The site on this target, a ubiquitin-like domain-containing protein from Emiliania huxleyi, poses a mixed chemical problem. Arginines, a glutamate and amide side chains lie among alanines, leucines and aromatic rings, mostly on loops and helices, so a binder must satisfy polar groups while covering the nonpolar surface between them. The binder here is an antibody Fv. All structures and effects come from a predictive model and may differ from how the molecules really bind.

Target sequence: MELCAVLAEPEEASAPVQIFVKTLQGQTITLDVSLDASVAAVYQALQDKQCLPACQLRLIFSSKEMNPARLTLTLRWYGVTRESTLHVLLRL

Starting design: VH: EVQLVESGAEVKKPGASVKVSCKASGYTFTDYAIHWVRQAPGQRLEWMGWIITGYSLLKYSQKFQDRVTITRDTSASTAYMELSSLRSEDTAIYYCARDIETEDPLGRKITGEGMAYWGQGTLVTVSS VL: QSALTQPASVSGSPGQSITISCTGTSSDIGYYDYVSWFQQHPGKAPKLMLYDVSKRPSGVSSRFSGSKSGNTASLTISGLQAEDEADYYCSSYAYDWSLVFGGGTKLTVL

This is the structural model for those sequences.
């Protein structure tokens, strides 16, 4: 009986969840992302949705800048959970 | 063993383009950024740009942004740098480099901001 | 974008300590703590000696140490040896995510 393949769920950590990104201008951007994805995934999604280079964006969560130079740091590492709100500023 | 192997030396005329490849091995290619750095004879190191190979995120040096294109092919574990509208001043050795692996305060492996692994360098000579 | 400022040359005798400075602005070297130092012997690719201001890669001698205060980073080489004679470059990750090298310092061991 090969129920192990049927019972092997997609890892909960890899399933996308909804998070929100709020700009200083009051816009709210909704993203579907895995919490085990790196911060770079959020920067890439914002670049795609905003049509702005990621290097012009500065993501903040819980008073920490989410720096994509740390590729292995995940949203979960920063404490991001389902329906968390991140803040984005334009980098001058 | 982490290795970056670049394509062979190139001789180009002014106005042409050159595309240098950098084949990575010994690690998971998509986990690290690749930098491109050049050095003209007797001159300092110049950073040209980086790409986060697992994503479509990159940054170009302001000096080169109008002429440089950095790409990668994840299936080939290879990064590329193309420099267009070549001038004699572009005669240099072109390096690719990968960042160091380090640890966060909890001991988890992360990327550091330090170019620890370098290709052997590709000499590009631009002459008429 | 201007190179970070390093002295053009520094010299020392075997066994002495020397320090190489690297100075920039608050938007480049002063913004993050991502300063690296590279050693380059003639004809060779650069070798990473320090990263994150003061961390040594595996296999780099503890004679190499680094610090940063404000907009100035420093590389100190203690117990100077003939093999330390090389060009030294600093680099920093800037506010705008660019990377900036210093102009380089030629270290002569006399």
């Amino acid at each position: 009986m090969e129920l192990c393949a049927v019972l092997a769920e997609p890892e909960e950590a890899s399933a996308p969840v909804q998070i929100f990104v709020k700009t200083l201008q009051g816009q709210t951007i909704t993203l579907d992302v895995s919490l085990d994805a790196s911060v770079a995934a959020v920067y890439q999604a914002l670049q795609d949705k905003q049509c702005l280079p990621a290097c012009q964006l500065r993501l903040i969560f819980s008073s920490k800048e989410m720096n994509p130079a740390r590729l292995t740091l995940t949203l979960r590492w920063y404490g991001v959970t389902r329906e968390s709100t991140l803040h984005v500023l334009l980098r001058l | 063993e982490v290795q970056l192997v670049e394509s062979g030396a190139e001789v180009k005329k002014p106005g042409a383009s050159v595309k240098v490849s950098c084949k990575a091995s010994g690690y998971t290619f998509t986990d690290y950024a690749i930098h491109w750095v050049r050095q003209a004879p007797g001159q300092r190191l110049e950073w040209m740009g980086w790409i986060i190979t697992g994503y479509s995120l990159l940054k170009y040096s302001q000096k080169f942004q109008d002429r440089v294109t950095i790409t990668r092919d994840t299936s080939a574990s290879t990064a590329y740098m193309e420099l267009s509208s070549l001038r004699s001043e572009d005669t240099a050795i072109y390096y690719c480099a990968r960042d160091i692996e380090t640890e966060d305060p909890l001991g988890r492996k992360i990327t550091g901001e330090g170019m620890a692994y370098w290709g052997q360098g590709t000499l590009v000579t631009v002459s008429s | 974008q201007s190179a970070l400022t390093q002295p053009a040359s520094v010299s020392g005798s075997p066994g002495q300590s020397i320090t190489i400075s690297c100075t920039g602005t608050s938007s480049d070297i002063g913004y993050y703590d991502y300063v690296s130092w590279f050693q380059q012997h003639p004809g060779k690719a650069p070798k990473l000696m320090l990263y994150d201001v003061s961390k040594r890669p595996s296999g780099v001698s503890s004679r190499f140490s680094g610090s940063k205060s404000g907009n100035t980073a420093s590389l100190t080489i203690s117990g100077l040896q003939a093999e330390d004679e090389a060009d030294y470059y600093c680099s920093s990750y800037a506010y705008d995510w660019s990377l900036v090298f210093g102009g380089g310092t030629k270290l002569t061991v006399l």

Antibody residues are marked HC (heavy chain) or LC (light chain) and numbered sequentially along each chain; unmarked residues belong to the target. Each round mutates the current lead and is compared with it.

Round 1 combines HC Y55→R/E113→L. In CDR-H2, the tyrosine hydrogen-bonds to S38 and lies against A40, A41 and Q44, while the CDR-H3 glutamate only grazes R70. The pair is strongly disfavored by the calculation, and no reliable complex emerges. Arginine may be a poor substitute for a ring resting on helical alanines, but the two effects cannot be separated.

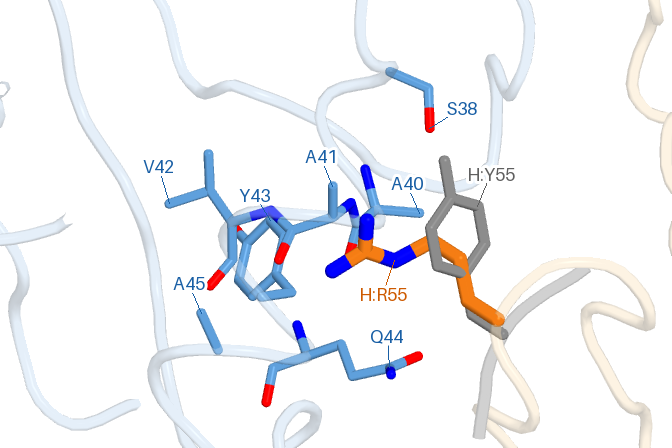
HC Y55→R, overlaid on the earlier pose near S38, A40, A41 and Q44, with the old side chain in gray, the new one in orange and target residues in blue. Here and below, any dashes link polar atoms that lie close in one sampled model; the text counts only contacts that most of the models share.

Round 2 tests HC I110→E, at a CDR-H3 residue that leans on L73. Predicted binding is essentially unchanged, and the starting design remains the lead. The glutamate finds no lasting partner, and HC D104 and HC R108 lose touch with W77, suggesting that these contacts contribute little in this loop arrangement.

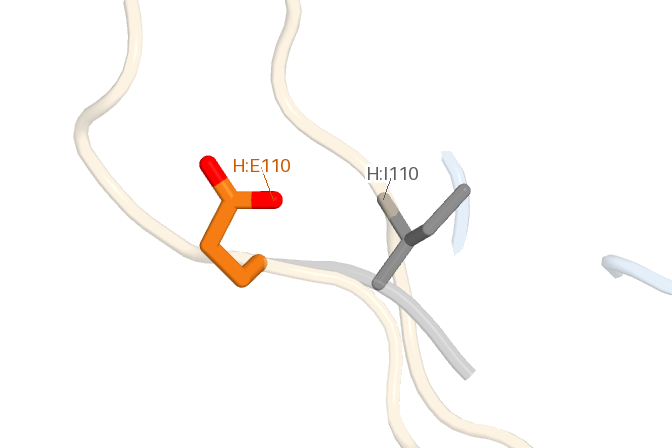
HC I110→E, with the old binder overlaid on the new pose and no target residue near enough to show.

In round 3, LC W97→F replaces a CDR-L3 tryptophan that contacts Y43, A54, C55, P68 and R91. This is predicted to impair binding severely. The model cannot place the variant with confidence, probably because a phenyl ring is too small to span the surface that the indole covers.

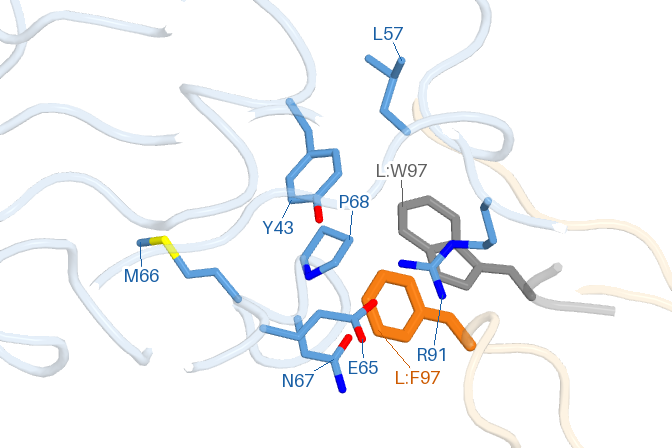
LC W97→F beside Y43, P68 and R91.

Round 4 introduces HC T111→I in CDR-H3. The threonine hydrogen-bonds to the A69 backbone and uses its own backbone to bond to R70. The calculation is indifferent to the mutation, which is not kept. Isoleucine retains the R70 bond and trades the A69 bond for contact with T72, apparently an even exchange.

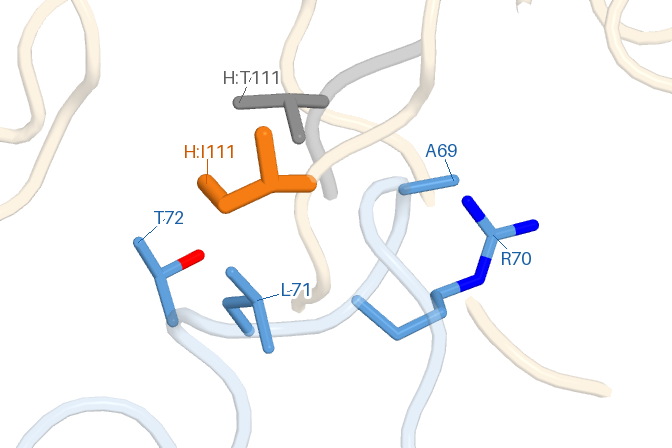
HC T111→I beside A69, R70, L71 and T72.

Round 5 makes LC Y95→S, at a CDR-L3 position that meets R91 through both packing and a backbone hydrogen bond. The calculation disfavors it. The backbone bond survives and HC T111 gains one to T72, but the packing on R91 disappears. The ring probably matters because it offers the long arginine side chain a broad surface.

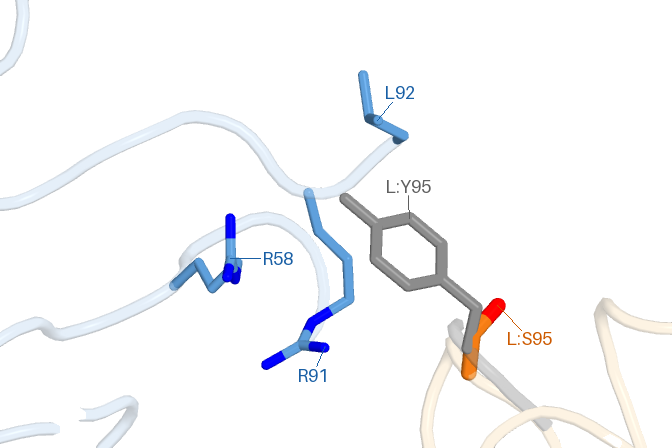
LC Y95→S near R58, R91 and L92.

Round 6 examines HC S56→T in CDR-H2, where the serine backbone hydrogen-bonds to Q44 and Q47. The mutation is predicted to improve binding, and the variant becomes the current lead. Threonine keeps those bonds and adds a side-chain bond to Q44, while the HC T111 backbone now bonds to T72. Branching may hold the hydroxyl in a better orientation toward the glutamine.

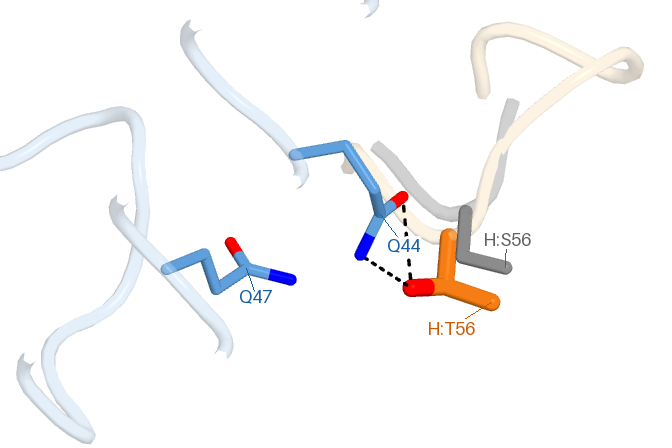
HC S56→T beside Q44 and Q47.

Round 7 pairs HC L58→N/LC Y32→H. The CDR-H2 leucine has only marginal contact with C55, whereas the CDR-L1 tyrosine rests on E65 and hydrogen-bonds to E65 and R91. Together the mutations are predicted to impair binding sharply, leaving the pose uncertain. The shorter histidine may fail to reach the charged partners, although the asparagine could also be responsible.

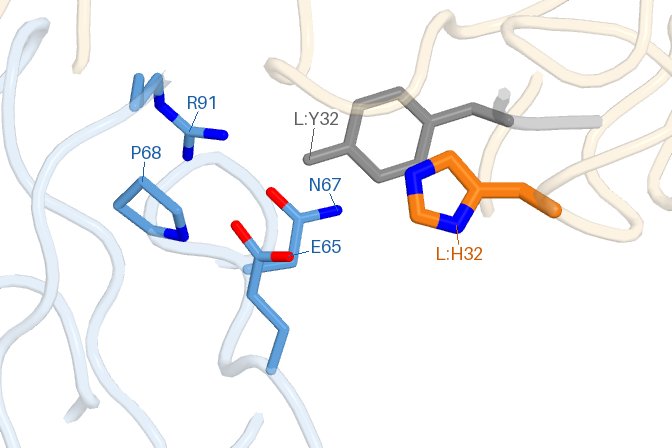
LC Y32→H near E65, N67, P68 and R91.

Round 8 applies LC Y34→D to a CDR-L1 tyrosine that hydrogen-bonds to N67 and lies against R70. The calculation weighs heavily against it and finds no dependable pose. Aspartate might seem a natural partner for arginine, but it likely lacks the reach and flat surface that this position needs.

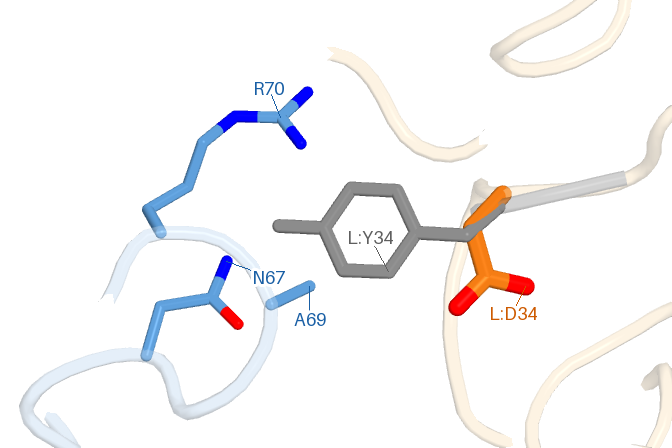
LC Y34→D, overlaid on the earlier pose near N67, A69 and R70.

Round 9 alters adjacent CDR-H3 residues with HC T111→A/G112→L. In the current lead, the threonine touches T72 and bonds to it through the backbone, while the glycine merely brushes R70. The pair is favored by the calculation and is carried forward.

The alanine now contacts R70, and the leucine covers A69 and L71 while forming a backbone-to-backbone hydrogen bond with A69. Elsewhere, HC L106 meets W77, the HC I110 backbone bonds to T72, and HC E113 forms a salt bridge with R70. The loop appears to settle into a better fit, though neither mutation can be credited alone.

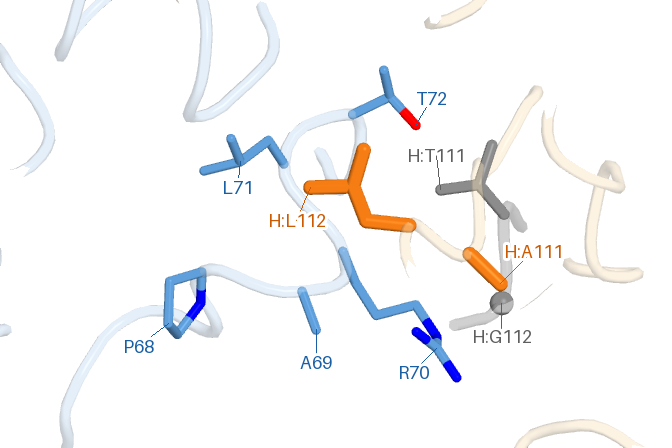
HC T111→A/G112→L along target residues P68 to T72.

Round 10 returns to HC I110→E, with the isoleucine now resting on T72 and bonded to it through the backbone. This time a large loss of binding is predicted. The glutamate again lacks a steady partner, but the pose also shifts: HC L106 leaves W77, HC A111 leaves R70, and HC L112 loses its bond to A69. The contrast with round 2 suggests that the rearranged loop depends on this isoleucine in a way the original did not.

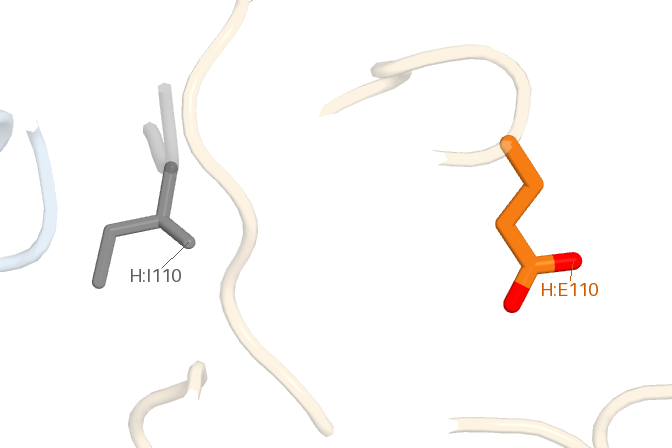
HC I110→E, with the previous binder superposed on the new pose and no target residue within drawing range.

Round 11 tests HC E113→L alone, at a glutamate now salt-bridged to R70. The mutation is predicted to impair binding. Leucine contacts A69 and bonds to its backbone, and new contacts arise between HC A111 and T72, HC L112 and R70, and LC Y93 and N67. However, the salt bridge is gone, as are the HC L106 contact with W77, the HC I110 bond to T72 and the HC A111 contact with R70. The charge pair plausibly helps hold the loop in register.

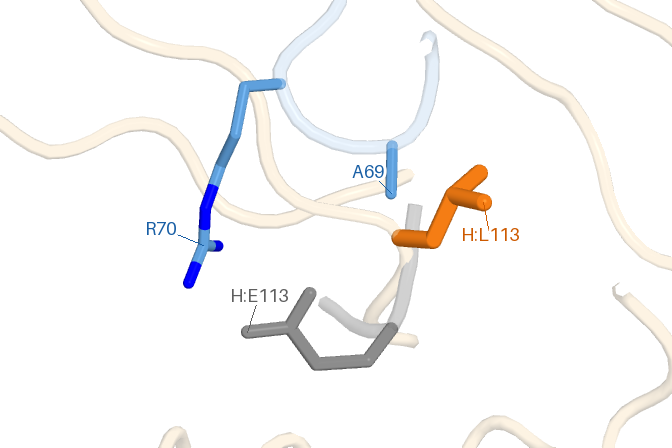
HC E113→L beside A69 and R70.

In round 12, LC Y32→F removes the hydroxyl from a tyrosine that hydrogen-bonds to E65 and R91 and packs against E65 and P68. The variant is strongly disfavored by the calculation, with no trustworthy binding geometry. Since the ring remains, the result points to the hydroxyl, which can donate a hydrogen bond to glutamate and accept one from arginine.

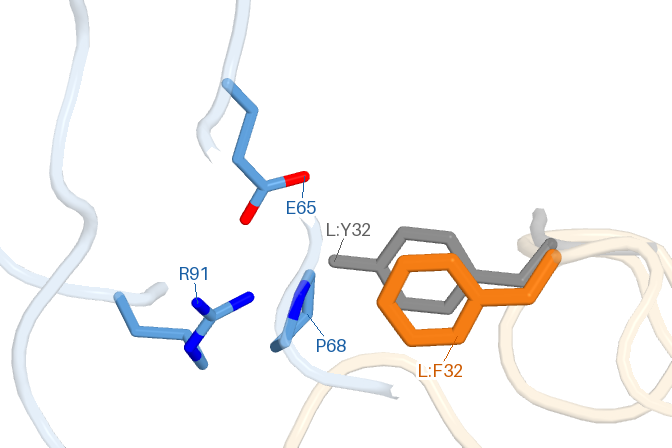
LC Y32→F, overlaid on the earlier pose near E65, P68 and R91.

Round 13 combines HC I110→D/LC Y34→P. The isoleucine engages T72, and the tyrosine bonds to N67 while covering N67, A69 and R70. The combination is predicted to impair binding greatly. Aspartate gains a salt bridge with R70 and a hydrogen bond to T72, but proline makes no stable contact. The HC Y55 bond to S38 also goes, along with the HC L106 and HC A111 contacts. Both positions have already proved sensitive, so either mutation could account for the loss.

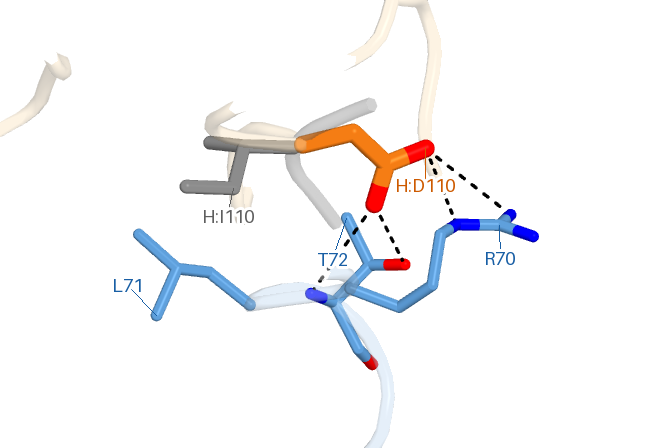
HC I110→D near R70, L71 and T72.

Round 14 makes HC I52→L, at a CDR-H2 residue that sits against L71. The calculation favors it, and it joins the current lead. Leucine contacts the same partner, so the contacts do not explain the gain; its different branching may simply fit better.

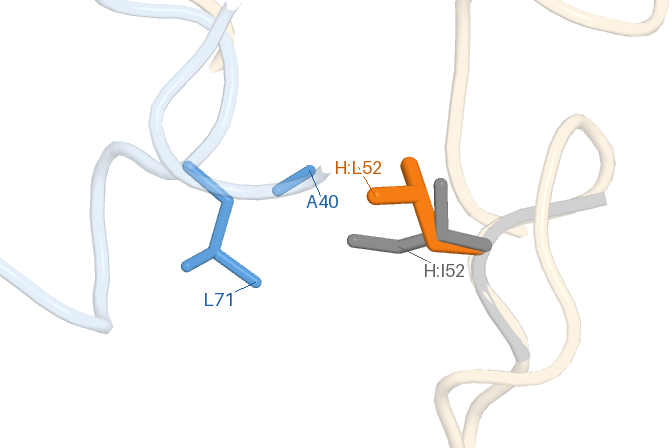
HC I52→L near A40 and L71.

Round 15 tries LC Y34→K, replacing the ring that spans N67, A69 and R70 and bonds to N67. Predicted binding deteriorates severely, and the model settles on no convincing pose. Lysine could be repelled by R70, but aspartate is also disfavored here, so loss of the tyrosine's shape and hydrogen bond is the likelier common cause.

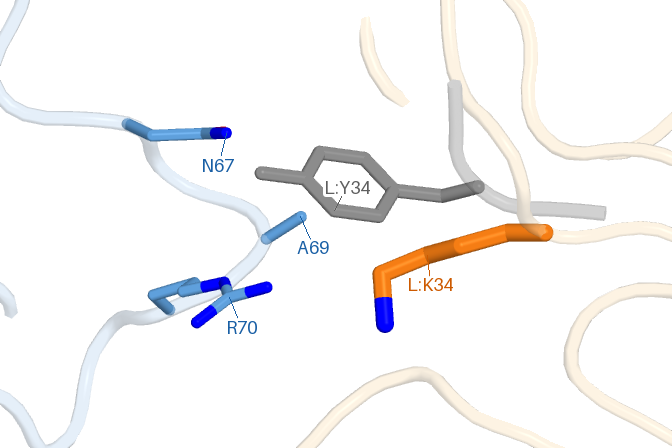
LC Y34→K near N67, A69 and R70.

The best design overall comes from round 14 and carries HC I52→L/S56→T/T111→A/G112→L, with the light chain unchanged. Its interface is modelled with confidence, and it is predicted to bind far better than the starting design.

Final design: VH: EVQLVESGAEVKKPGASVKVSCKASGYTFTDYAIHWVRQAPGQRLEWMGWILTGYTLLKYSQKFQDRVTITRDTSASTAYMELSSLRSEDTAIYYCARDIETEDPLGRKIALEGMAYWGQGTLVTVSS VL: QSALTQPASVSGSPGQSITISCTGTSSDIGYYDYVSWFQQHPGKAPKLMLYDVSKRPSGVSSRFSGSKSGNTASLTISGLQAEDEADYYCSSYAYDWSLVFGGGTKLTVL

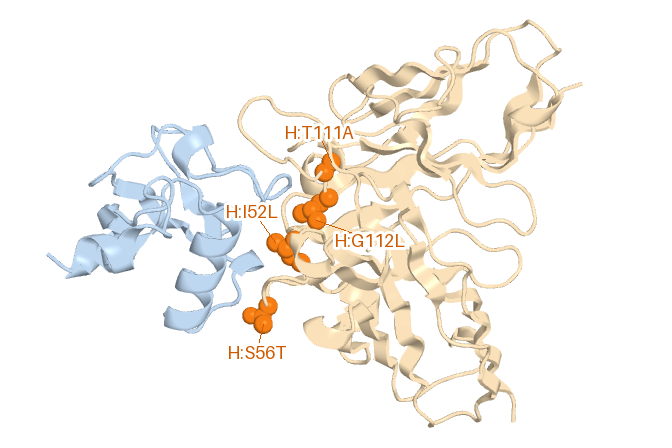
The final complex, with the target in pale blue, the binder in pale orange and the mutated side chains as orange spheres.

For this target, the predictions favor a light chain that keeps its aromatic side chains. LC W97 supplies a large ring between Y43, C55, P68 and R91, LC Y32 offers a hydroxyl to E65 and R91, LC Y34 covers the loop from N67 to R70, and LC Y95 supports R91. In CDR-H2, they favor leucine at HC 52 against L71 and threonine at HC 56 facing Q44 and Q47, alongside the retained HC Y55 on the helix. In CDR-H3, the favored arrangement has HC A111 and HC L112 together, isoleucine at HC 110 on T72, and glutamate at HC 113 paired with R70, which also forms a salt bridge with LC D52.

The calculations argue against shrinking the rings at LC 95 and LC 97, removing the LC Y32 hydroxyl, or placing either charge at LC 34. Once CDR-H3 has rearranged, they also disfavor glutamate at HC 110 and leucine at HC 113, so a mutation tolerated in an earlier design needs to be reassessed when its neighbors change.